Designing a minibinder against Gll4341

The binding site on Gll4341, a protein from Gloeobacterales, poses a problem of mixed chemistry. Its strands put acidic, basic and hydrophobic side chains close together, and its loops add aromatic rings and further acids. A helical binder of 65 residues has to cover the nonpolar surface while accommodating the charges around it. All structures and outcomes here are computed predictions, and none has been tested by experiment.

The target sequence is MNRKRLSHLHKQLQKLAAYGPDWDGYGAAPVSGLALAAAEQFLQSEWLDGIASVYRPAIEPLHSGGLRIDWATTDPEAEDDAYVEVTIDAQGQIHWLAVLGEDTLQLDATVEEAAVRTAETLKT

The starting binder sequence is RYYVVRRKIRQLYMPFRQSGNPEDFDRLVERVEELLESLDPEDREELRKEVKLDLAAIRFQILNQ

Predicted structure:
């Protein structure tokens, strides 16, 4: 993952930190400091440098006070593309999920495990 | 099938986030509804709950750039 994309994700994290209660209009919790800290640690991993440029990252706040970072191509009709999502809950706990064609892989992960698996899945 | 459809829906978010154009939001919702209809009713309603929150977050992020 290149430096411009990393800088953009860090800027998006800073914006999430400013969201107040009920930011989504459905009673959302503010994004927790624990989720933000885990995301910062995850984004510092050198493993992410290996992510292929066709996979575009996004970062999203979650209703529950967590956040999600996902990588996808922009073409949903591409059947052989990979998709990865890293979901960080309000307690800073991480769930990693990938969709590979018709297959789904998922696990509860540490920051390093999520980074390694994301890089391994998205380098090809 | 659930996660494949969810992945396809979340991929549609990517171009919309890059354009940032609020006028495209209705088209995004229409495309999302089409994909939801491909699921069995129980899975469709379960994914719809997640997507409703996703779309609210996207709308908020676009309006508060």
């Amino acid at each position: 993952m290149n430096r411009k994309r990393l800088s953009h994700l860090h800027k998006q994290l800073q914006k999430l930190a400013a969201y107040g209660p009920d930011w989504d209009g459905y009673g959302a919790a503010p994004v927790s400091g624990l989720a933000l800290a885990a995301a910062e640690q995850f984004l510092q991993s050198e493993w992410l440098d290996g992510i292929a440029s066709v996979y575009r990252p996004a970062i999203e706040p979650l209703h529950s006070g967590g956040l999600r970072i996902d990588w996808a191509t922009t073409d949903p009709e591409a059947e052989d593309d990979a998709y990865v999502e890293v979901t960080i809950d309000a307690q800073g706990q991480i769930h990693w999920l990938a969709v590979l064609g018709e297959d789904t892989l998922q696990l509860d992960a540490t920051v390093e495990e999520a980074a390694v698996r994301t890089a391994e899945t998205l380098k090809t | 099938r659930y996660y494949v459809v969810r992945r396809k829906i979340r991929q549609l978010y990517m171009p919309f986030r890059q354009s940032g154009n609020p006028e495209d939001f209705d088209r995004l919702v229409e495309r999302v509804e089409e994909l939801l209809e491909s699921l069995d009713p129980e899975d469709r309603e379960e994914l719809r709950k997640e997507v409703k929150l996703d779309l609210a977050a996207i709308r908020f992020q676009i309006l508060n750039q």

In the starting model, the binder's helix 1 lies along the target's strands, from L97 and T104 past Y83 and E85 to A58 and E60. Helix 3 meets the target's Y19, W23, Y26 and H63. Each step edits the binder and is compared with the template, the best design up to that point.

Introduced into the template, K8V+A56V+A57Y produces a large predicted loss in binding. Binder position 8, in helix 1, has no stable contact before or after. In helix 3, V56 adds the target's D24 to its contact with Y26, and Y57 spreads from W23 onto Y19, E60 and P61. Meanwhile the binder's K52 leaves Y26, and its M14 shifts from the target's D70 and A72 to R56. The added bulk may displace the binder, but no single edit can be blamed. The template stays.

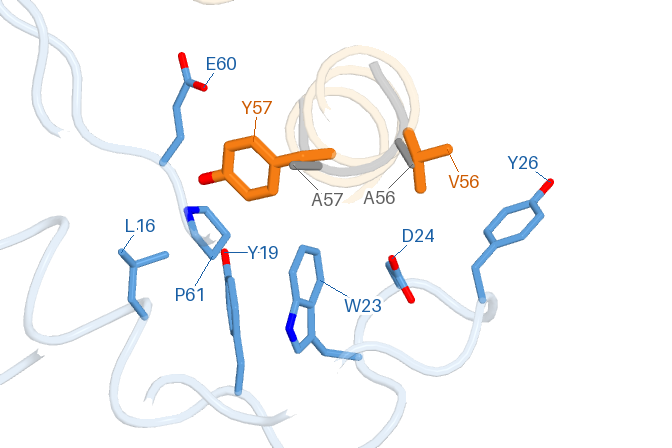
Binder edits A57Y and A56V with the target's Y19, W23, D24, Y26, E60 and P61, showing old side chains in gray, new ones in orange and target residues in blue. Throughout, dashed lines are the polar contacts of just the one model drawn; the text goes by what most predictions agree on, which may be fewer bonds.

The A57G mutation compromises predicted affinity and is dropped. The binder's A57 rests its methyl group on the target's W23, which glycine hardly reaches, and the binder's K52 also loses the target's Y26. Glycine probably costs both a small hydrophobic contact and some helix stability.

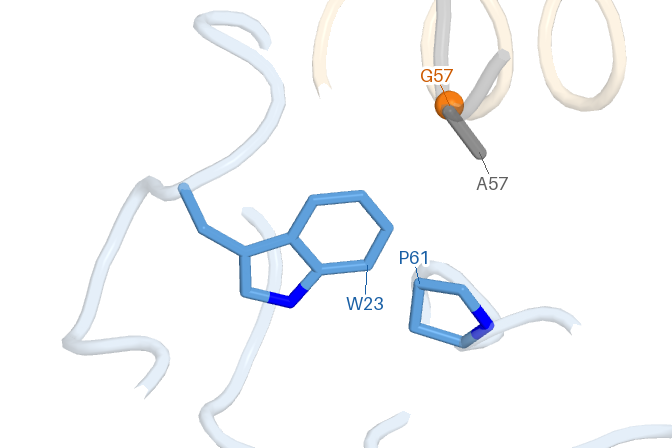
Binder edit A57G beside the target's W23 and P61.

The model's verdict on V4E is impaired binding, so valine stays. The binder's V4, early in helix 1, lies against the target's E102. Glutamate makes little contact there, and the binder's R7 loses its hydrogen bond to the backbone of the target's D81. Repulsion between the two glutamates is a likely cause.

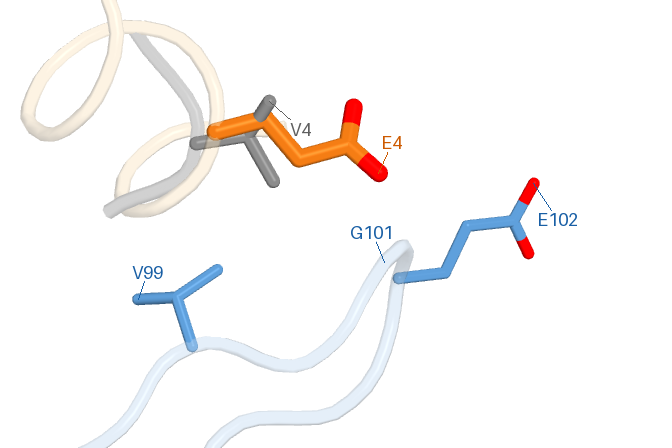
Binder edit V4E near the target's V99, G101 and E102.

The Q18I substitution reduces predicted affinity and is not kept. The binder's Q18, in helix 1, only grazes the target's R56, whereas isoleucine packs against it. The binder's R17 gains a salt bridge to the target's D70, but its Q11 loses hydrogen bonding to T73. A nonpolar side chain may be a poor neighbor for this arginine, though the contacts do not settle the cause.

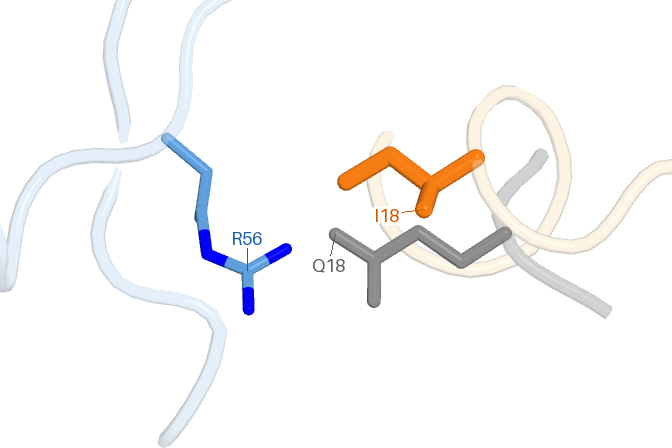
Binder edit Q18I next to the target's R56.

On this prediction, F60W would make binding much weaker, and the template is unchanged. The binder's F60, in helix 3, sits against the target's Y19 and W23, and tryptophan has the same partners. The contacts do not explain the loss, although the larger, fused ring may fit this spot badly.

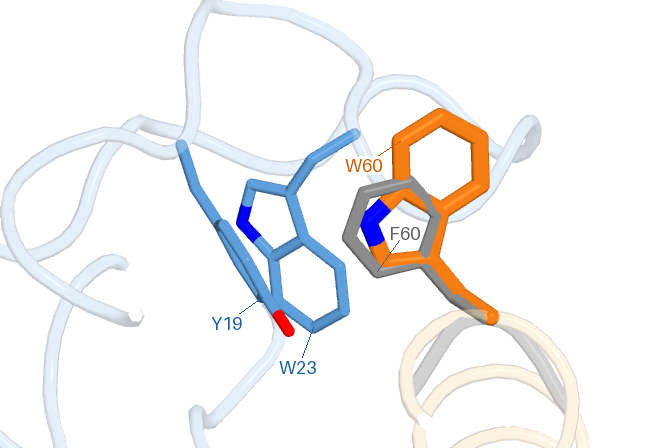
Binder edit F60W against the target's Y19 and W23.

After R7E, the binder is expected to have less affinity than the template, which stands. The binder's R7, in helix 1, lies across the target's Y83 and V99 and donates a hydrogen bond to the D81 backbone. Glutamate keeps the packing but cannot donate that bond, and it brings negative charge to an acidic loop. That mismatch plausibly outweighs new salt bridges from the binder's R10 to the target's E60 and D70.

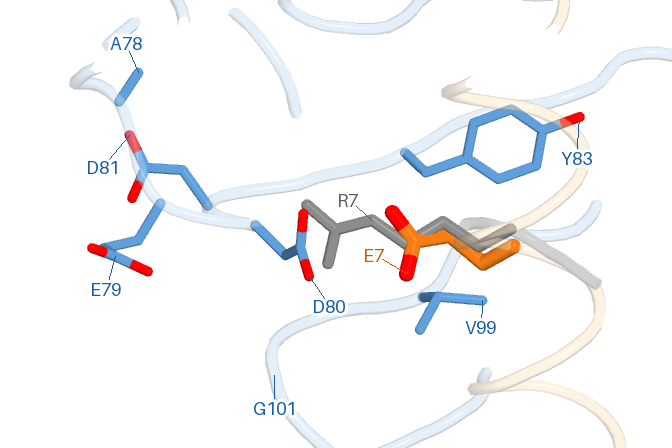
Binder edit R7E among the target's E79, D80, D81, Y83 and V99.

Introduced into the template, R17Y produces a predicted loss in binding and is set aside. The binder's R17, in helix 1, forms a salt bridge with the target's E60. Tyrosine touches A58 and E60 but has no charge to pair, and the binder's Q61 comes away from the target's P61. The ion pair appears to be worth more than the ring's packing.

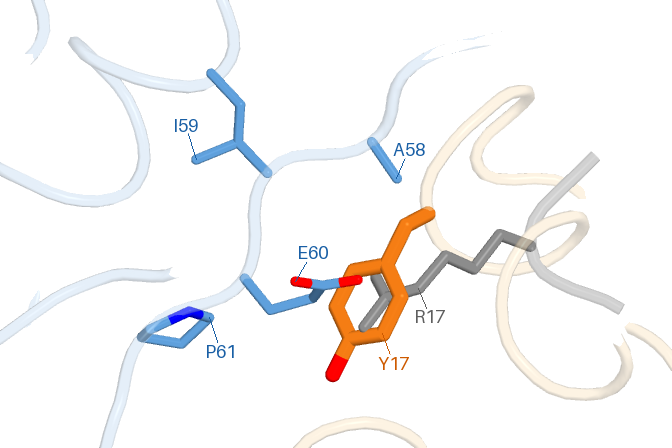
Binder edit R17Y near the target's A58, E60 and P61.

The Y3G mutation severely compromises predicted affinity, so tyrosine remains. The binder's Y3 covers the target's L97 and T104, while glycine holds no lasting contact. The binder's V4 also leaves the target's E102, and its Q11 stops hydrogen bonding to T73. This suggests that the ring anchors the start of helix 1, though glycine may also loosen the helix itself.

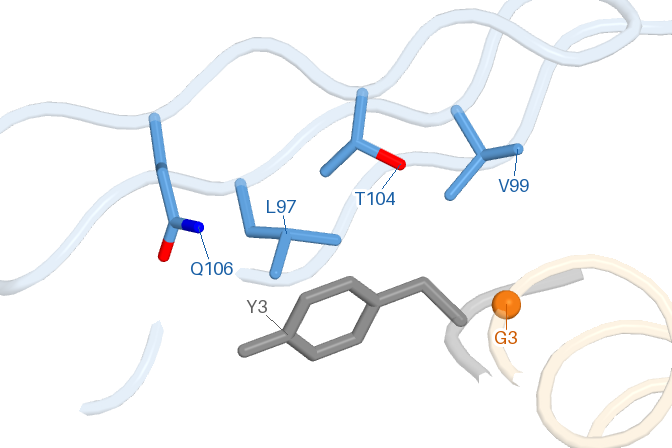
Binder edit Y3G by the target's L97, V99, T104 and Q106.

For R7F, the model predicts impaired binding, and the edit is discarded. Phenylalanine packs against the target's D81, Y83 and V99, but arginine's hydrogen bond to the D81 backbone is gone. A rigid, nonpolar ring may suit Y83 and V99 while sitting poorly against the aspartate.

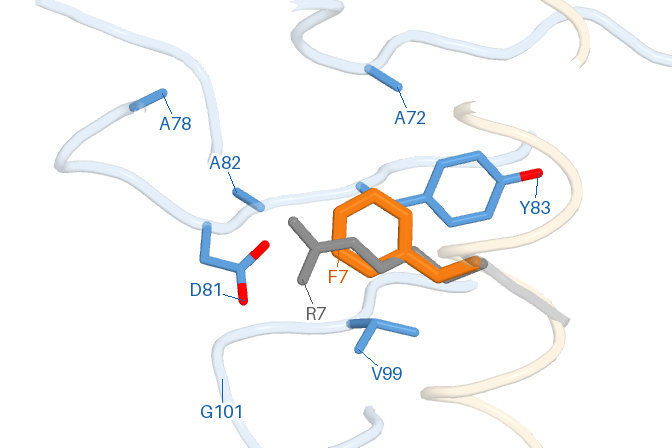
Binder edit R7F with the target's D81, Y83 and V99.

The R7M substitution is about neutral for predicted affinity and does not replace the template. Methionine keeps the packing on the target's Y83 and V99 without the bond to D81, and the binder's Q11 loses its hydrogen bonds to the target's T73. Those bonds therefore seem dispensable here. Set beside glutamate and phenylalanine, methionine suggests that a long, flexible chain with no negative charge supplies much of what position 7 needs.

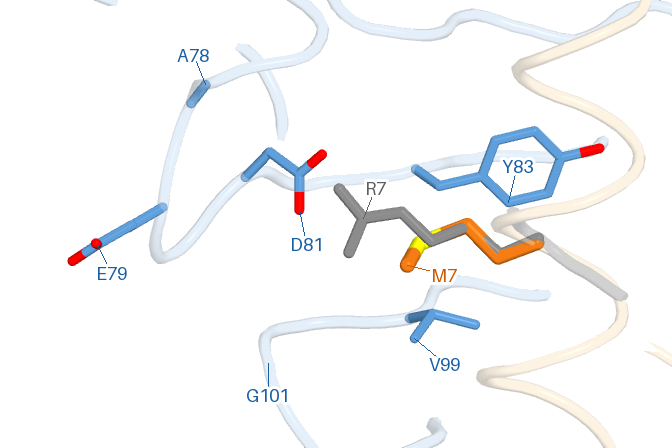
Binder edit R7M with the target's D81, Y83 and V99.

On this prediction, F60Y would make binding stronger, and it becomes the template. Tyrosine keeps phenylalanine's contacts with the target's Y19 and W23. The binder's A57 now also reaches the target's E60 and P61, while its M14 trades D70 and A72 for R56, and its R17 packs less on E60. No hydrogen bond from the new hydroxyl to the target appears, so the gain may come from a slight reseating of helix 3. Given the tryptophan result, a single ring seems the better size.

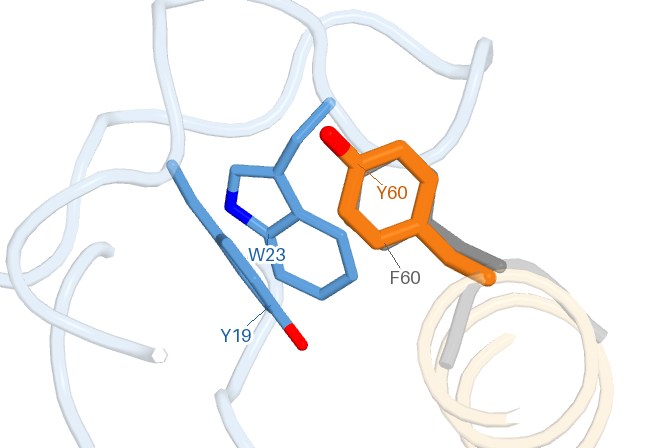
Binder edit F60Y against the target's Y19 and W23.

After Q18E, the binder is expected to have about the same affinity as the template, which is retained. Where glutamine only brushes the target's R56, glutamate forms a salt bridge with it. The pair may gain little over what both charges get from water. Neither this closer contact nor that of isoleucine brings a predicted benefit.

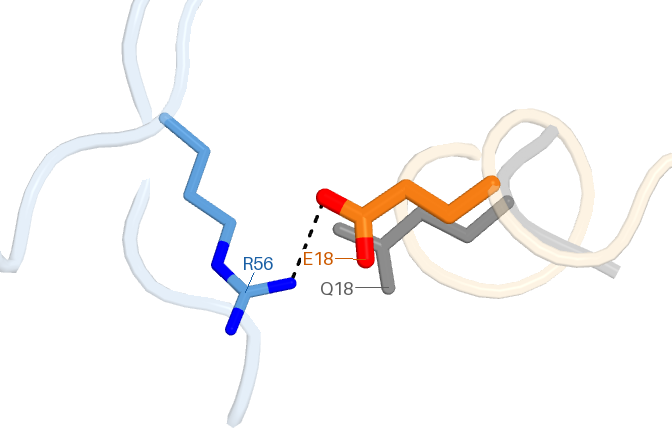
Binder edit Q18E next to the target's R56.

Introduced into the template, R7Q+R17L+D54E produces a large predicted loss in binding and is not adopted. In the template, the binder's R7 bonds to the target's D81 backbone, its R17 pairs with E60, and its D54, in helix 3, pairs with R68. The variant cannot be placed reliably on the target, so its contacts are unknown. Removing two positive charges from an acid-rich interface may contribute, but the edits cannot be separated.

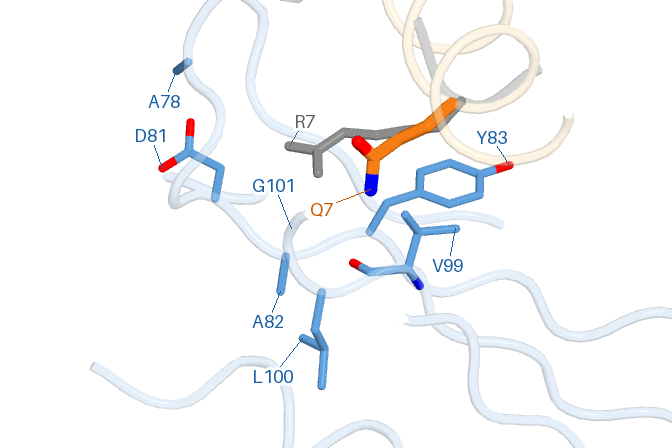
Binder edit R7Q near the target's D81, Y83 and V99, with the variant laid onto the template's pose.

The R7K mutation boosts predicted affinity and is carried forward. Lysine keeps the packing on the target's Y83 and V99 and forms a salt bridge with D81, where arginine bonds to the backbone. The binder's Q11 also gains a hydrogen bond to D81 and leaves the target's A72. Lysine seems to combine the flexible chain that serves methionine with a charge better placed than arginine's.

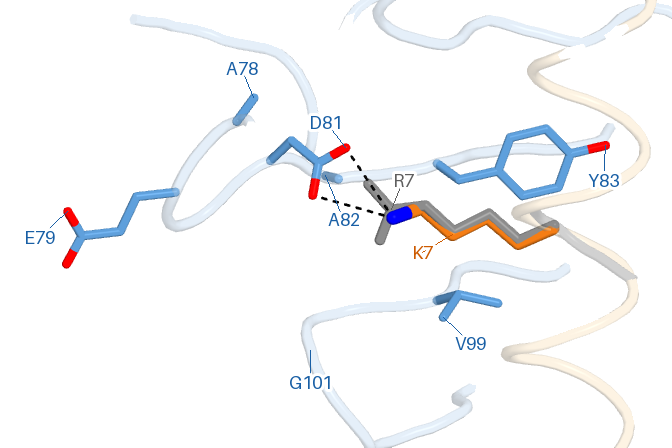
Binder edit R7K with the target's D81, Y83 and V99.

The model's verdict on Q11K+K52F+L53Y is improved binding, and all three edits enter the template. In helix 1, Q11 hydrogen bonds to the target's T73 and D81. K11 keeps a bond to T73, forms a salt bridge with D81, bonds to the D75 backbone and packs on A72. In helix 3, F52 takes over lysine's contact with the target's Y26, while Y53 keeps leucine's contact with H63 but not with Y26. The binder's K8 also pairs with the target's E79, its I58 reaches E60, and its M14 leaves A58. More positive charge at the acidic loop and ring-to-ring packing are both plausible contributors, but neither is isolated.

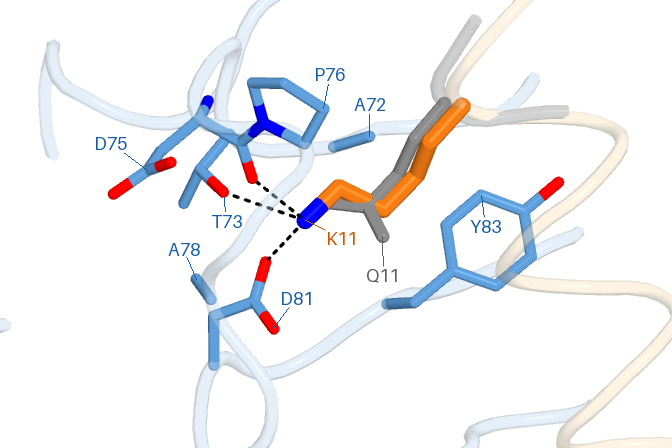
Binder edit Q11K among the target's A72, T73, D75 and D81.

The E46K substitution leaves predicted affinity essentially unchanged and is not carried forward. Binder position 46, in helix 3, has no persistent target contact as either residue. Positive charge seems to offer little without a partner in reach.

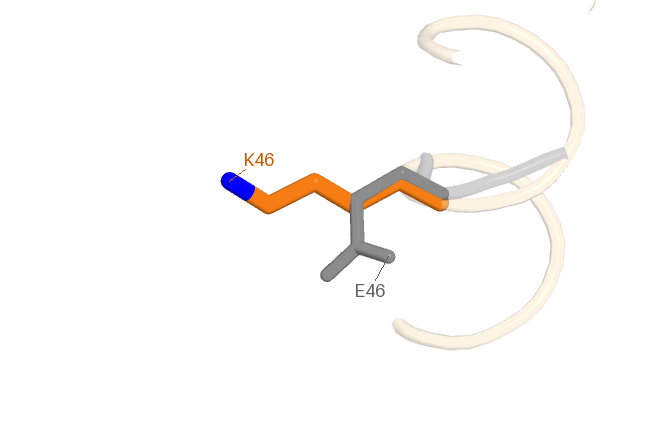
Binder edit E46K, with no target residue close enough to be drawn.

On this prediction, Y3F+F52H+Y53G would make binding weaker, so the template holds. The binder's F3 still covers the target's L97 and T104, and its H52 still meets Y26. G53, however, gives up the target's H63 and only skims E60, which the binder's I58 no longer touches. Losing the ring at 53 is the most visible change, but the other edits may share the cost.

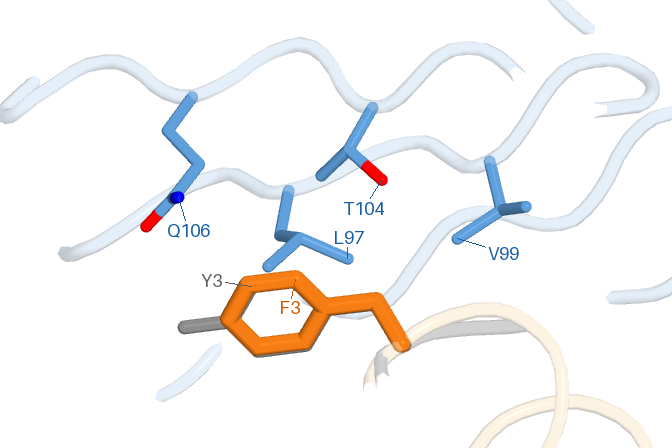
Binder edit Y3F by the target's L97, V99, T104 and Q106.

The best design overall carries R7K+Q11K+K52F+L53Y+F60Y. It is predicted to bind far better than the starting design, and its interface is modelled with confidence.

Its sequence is RYYVVRKKIRKLYMPFRQSGNPEDFDRLVERVEELLESLDPEDREELRKEVFYDLAAIRYQILNQ

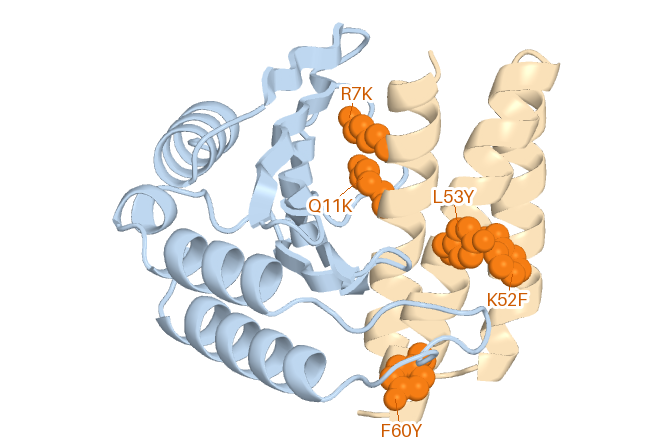
The final complex, with the target in pale blue, the binder in pale orange and the side chains that differ from the start as orange spheres.

Along helix 1, the predictions favor a ring at binder position 3 over the target's L97 and T104, and valine over glutamate at 4, beside E102. Position 7 does best with lysine, whose chain crosses the target's Y83 and V99 and whose charge meets D81. Arginine is preferred to tyrosine at 17, opposite the target's E60. Lysine at 11 also fits the acidic loop, though it is supported only as part of a group. The binder's salt bridges from R6 and R10 to E85, and from D54 to R68, are present in both the starting and final models but are never tested alone.

Along helix 3, the predictions favor tyrosine at binder position 60 against the target's Y19 and W23, and alanine at 57 against W23. Rings at 52 and 53, facing the target's Y26 and H63, have group support only, as does the warning against extra bulk at 56 and 57. The predictions argue against acids at 4 and 7, phenylalanine at 7, isoleucine at 18, tryptophan at 60, and glycine in place of a side chain that packs on the target.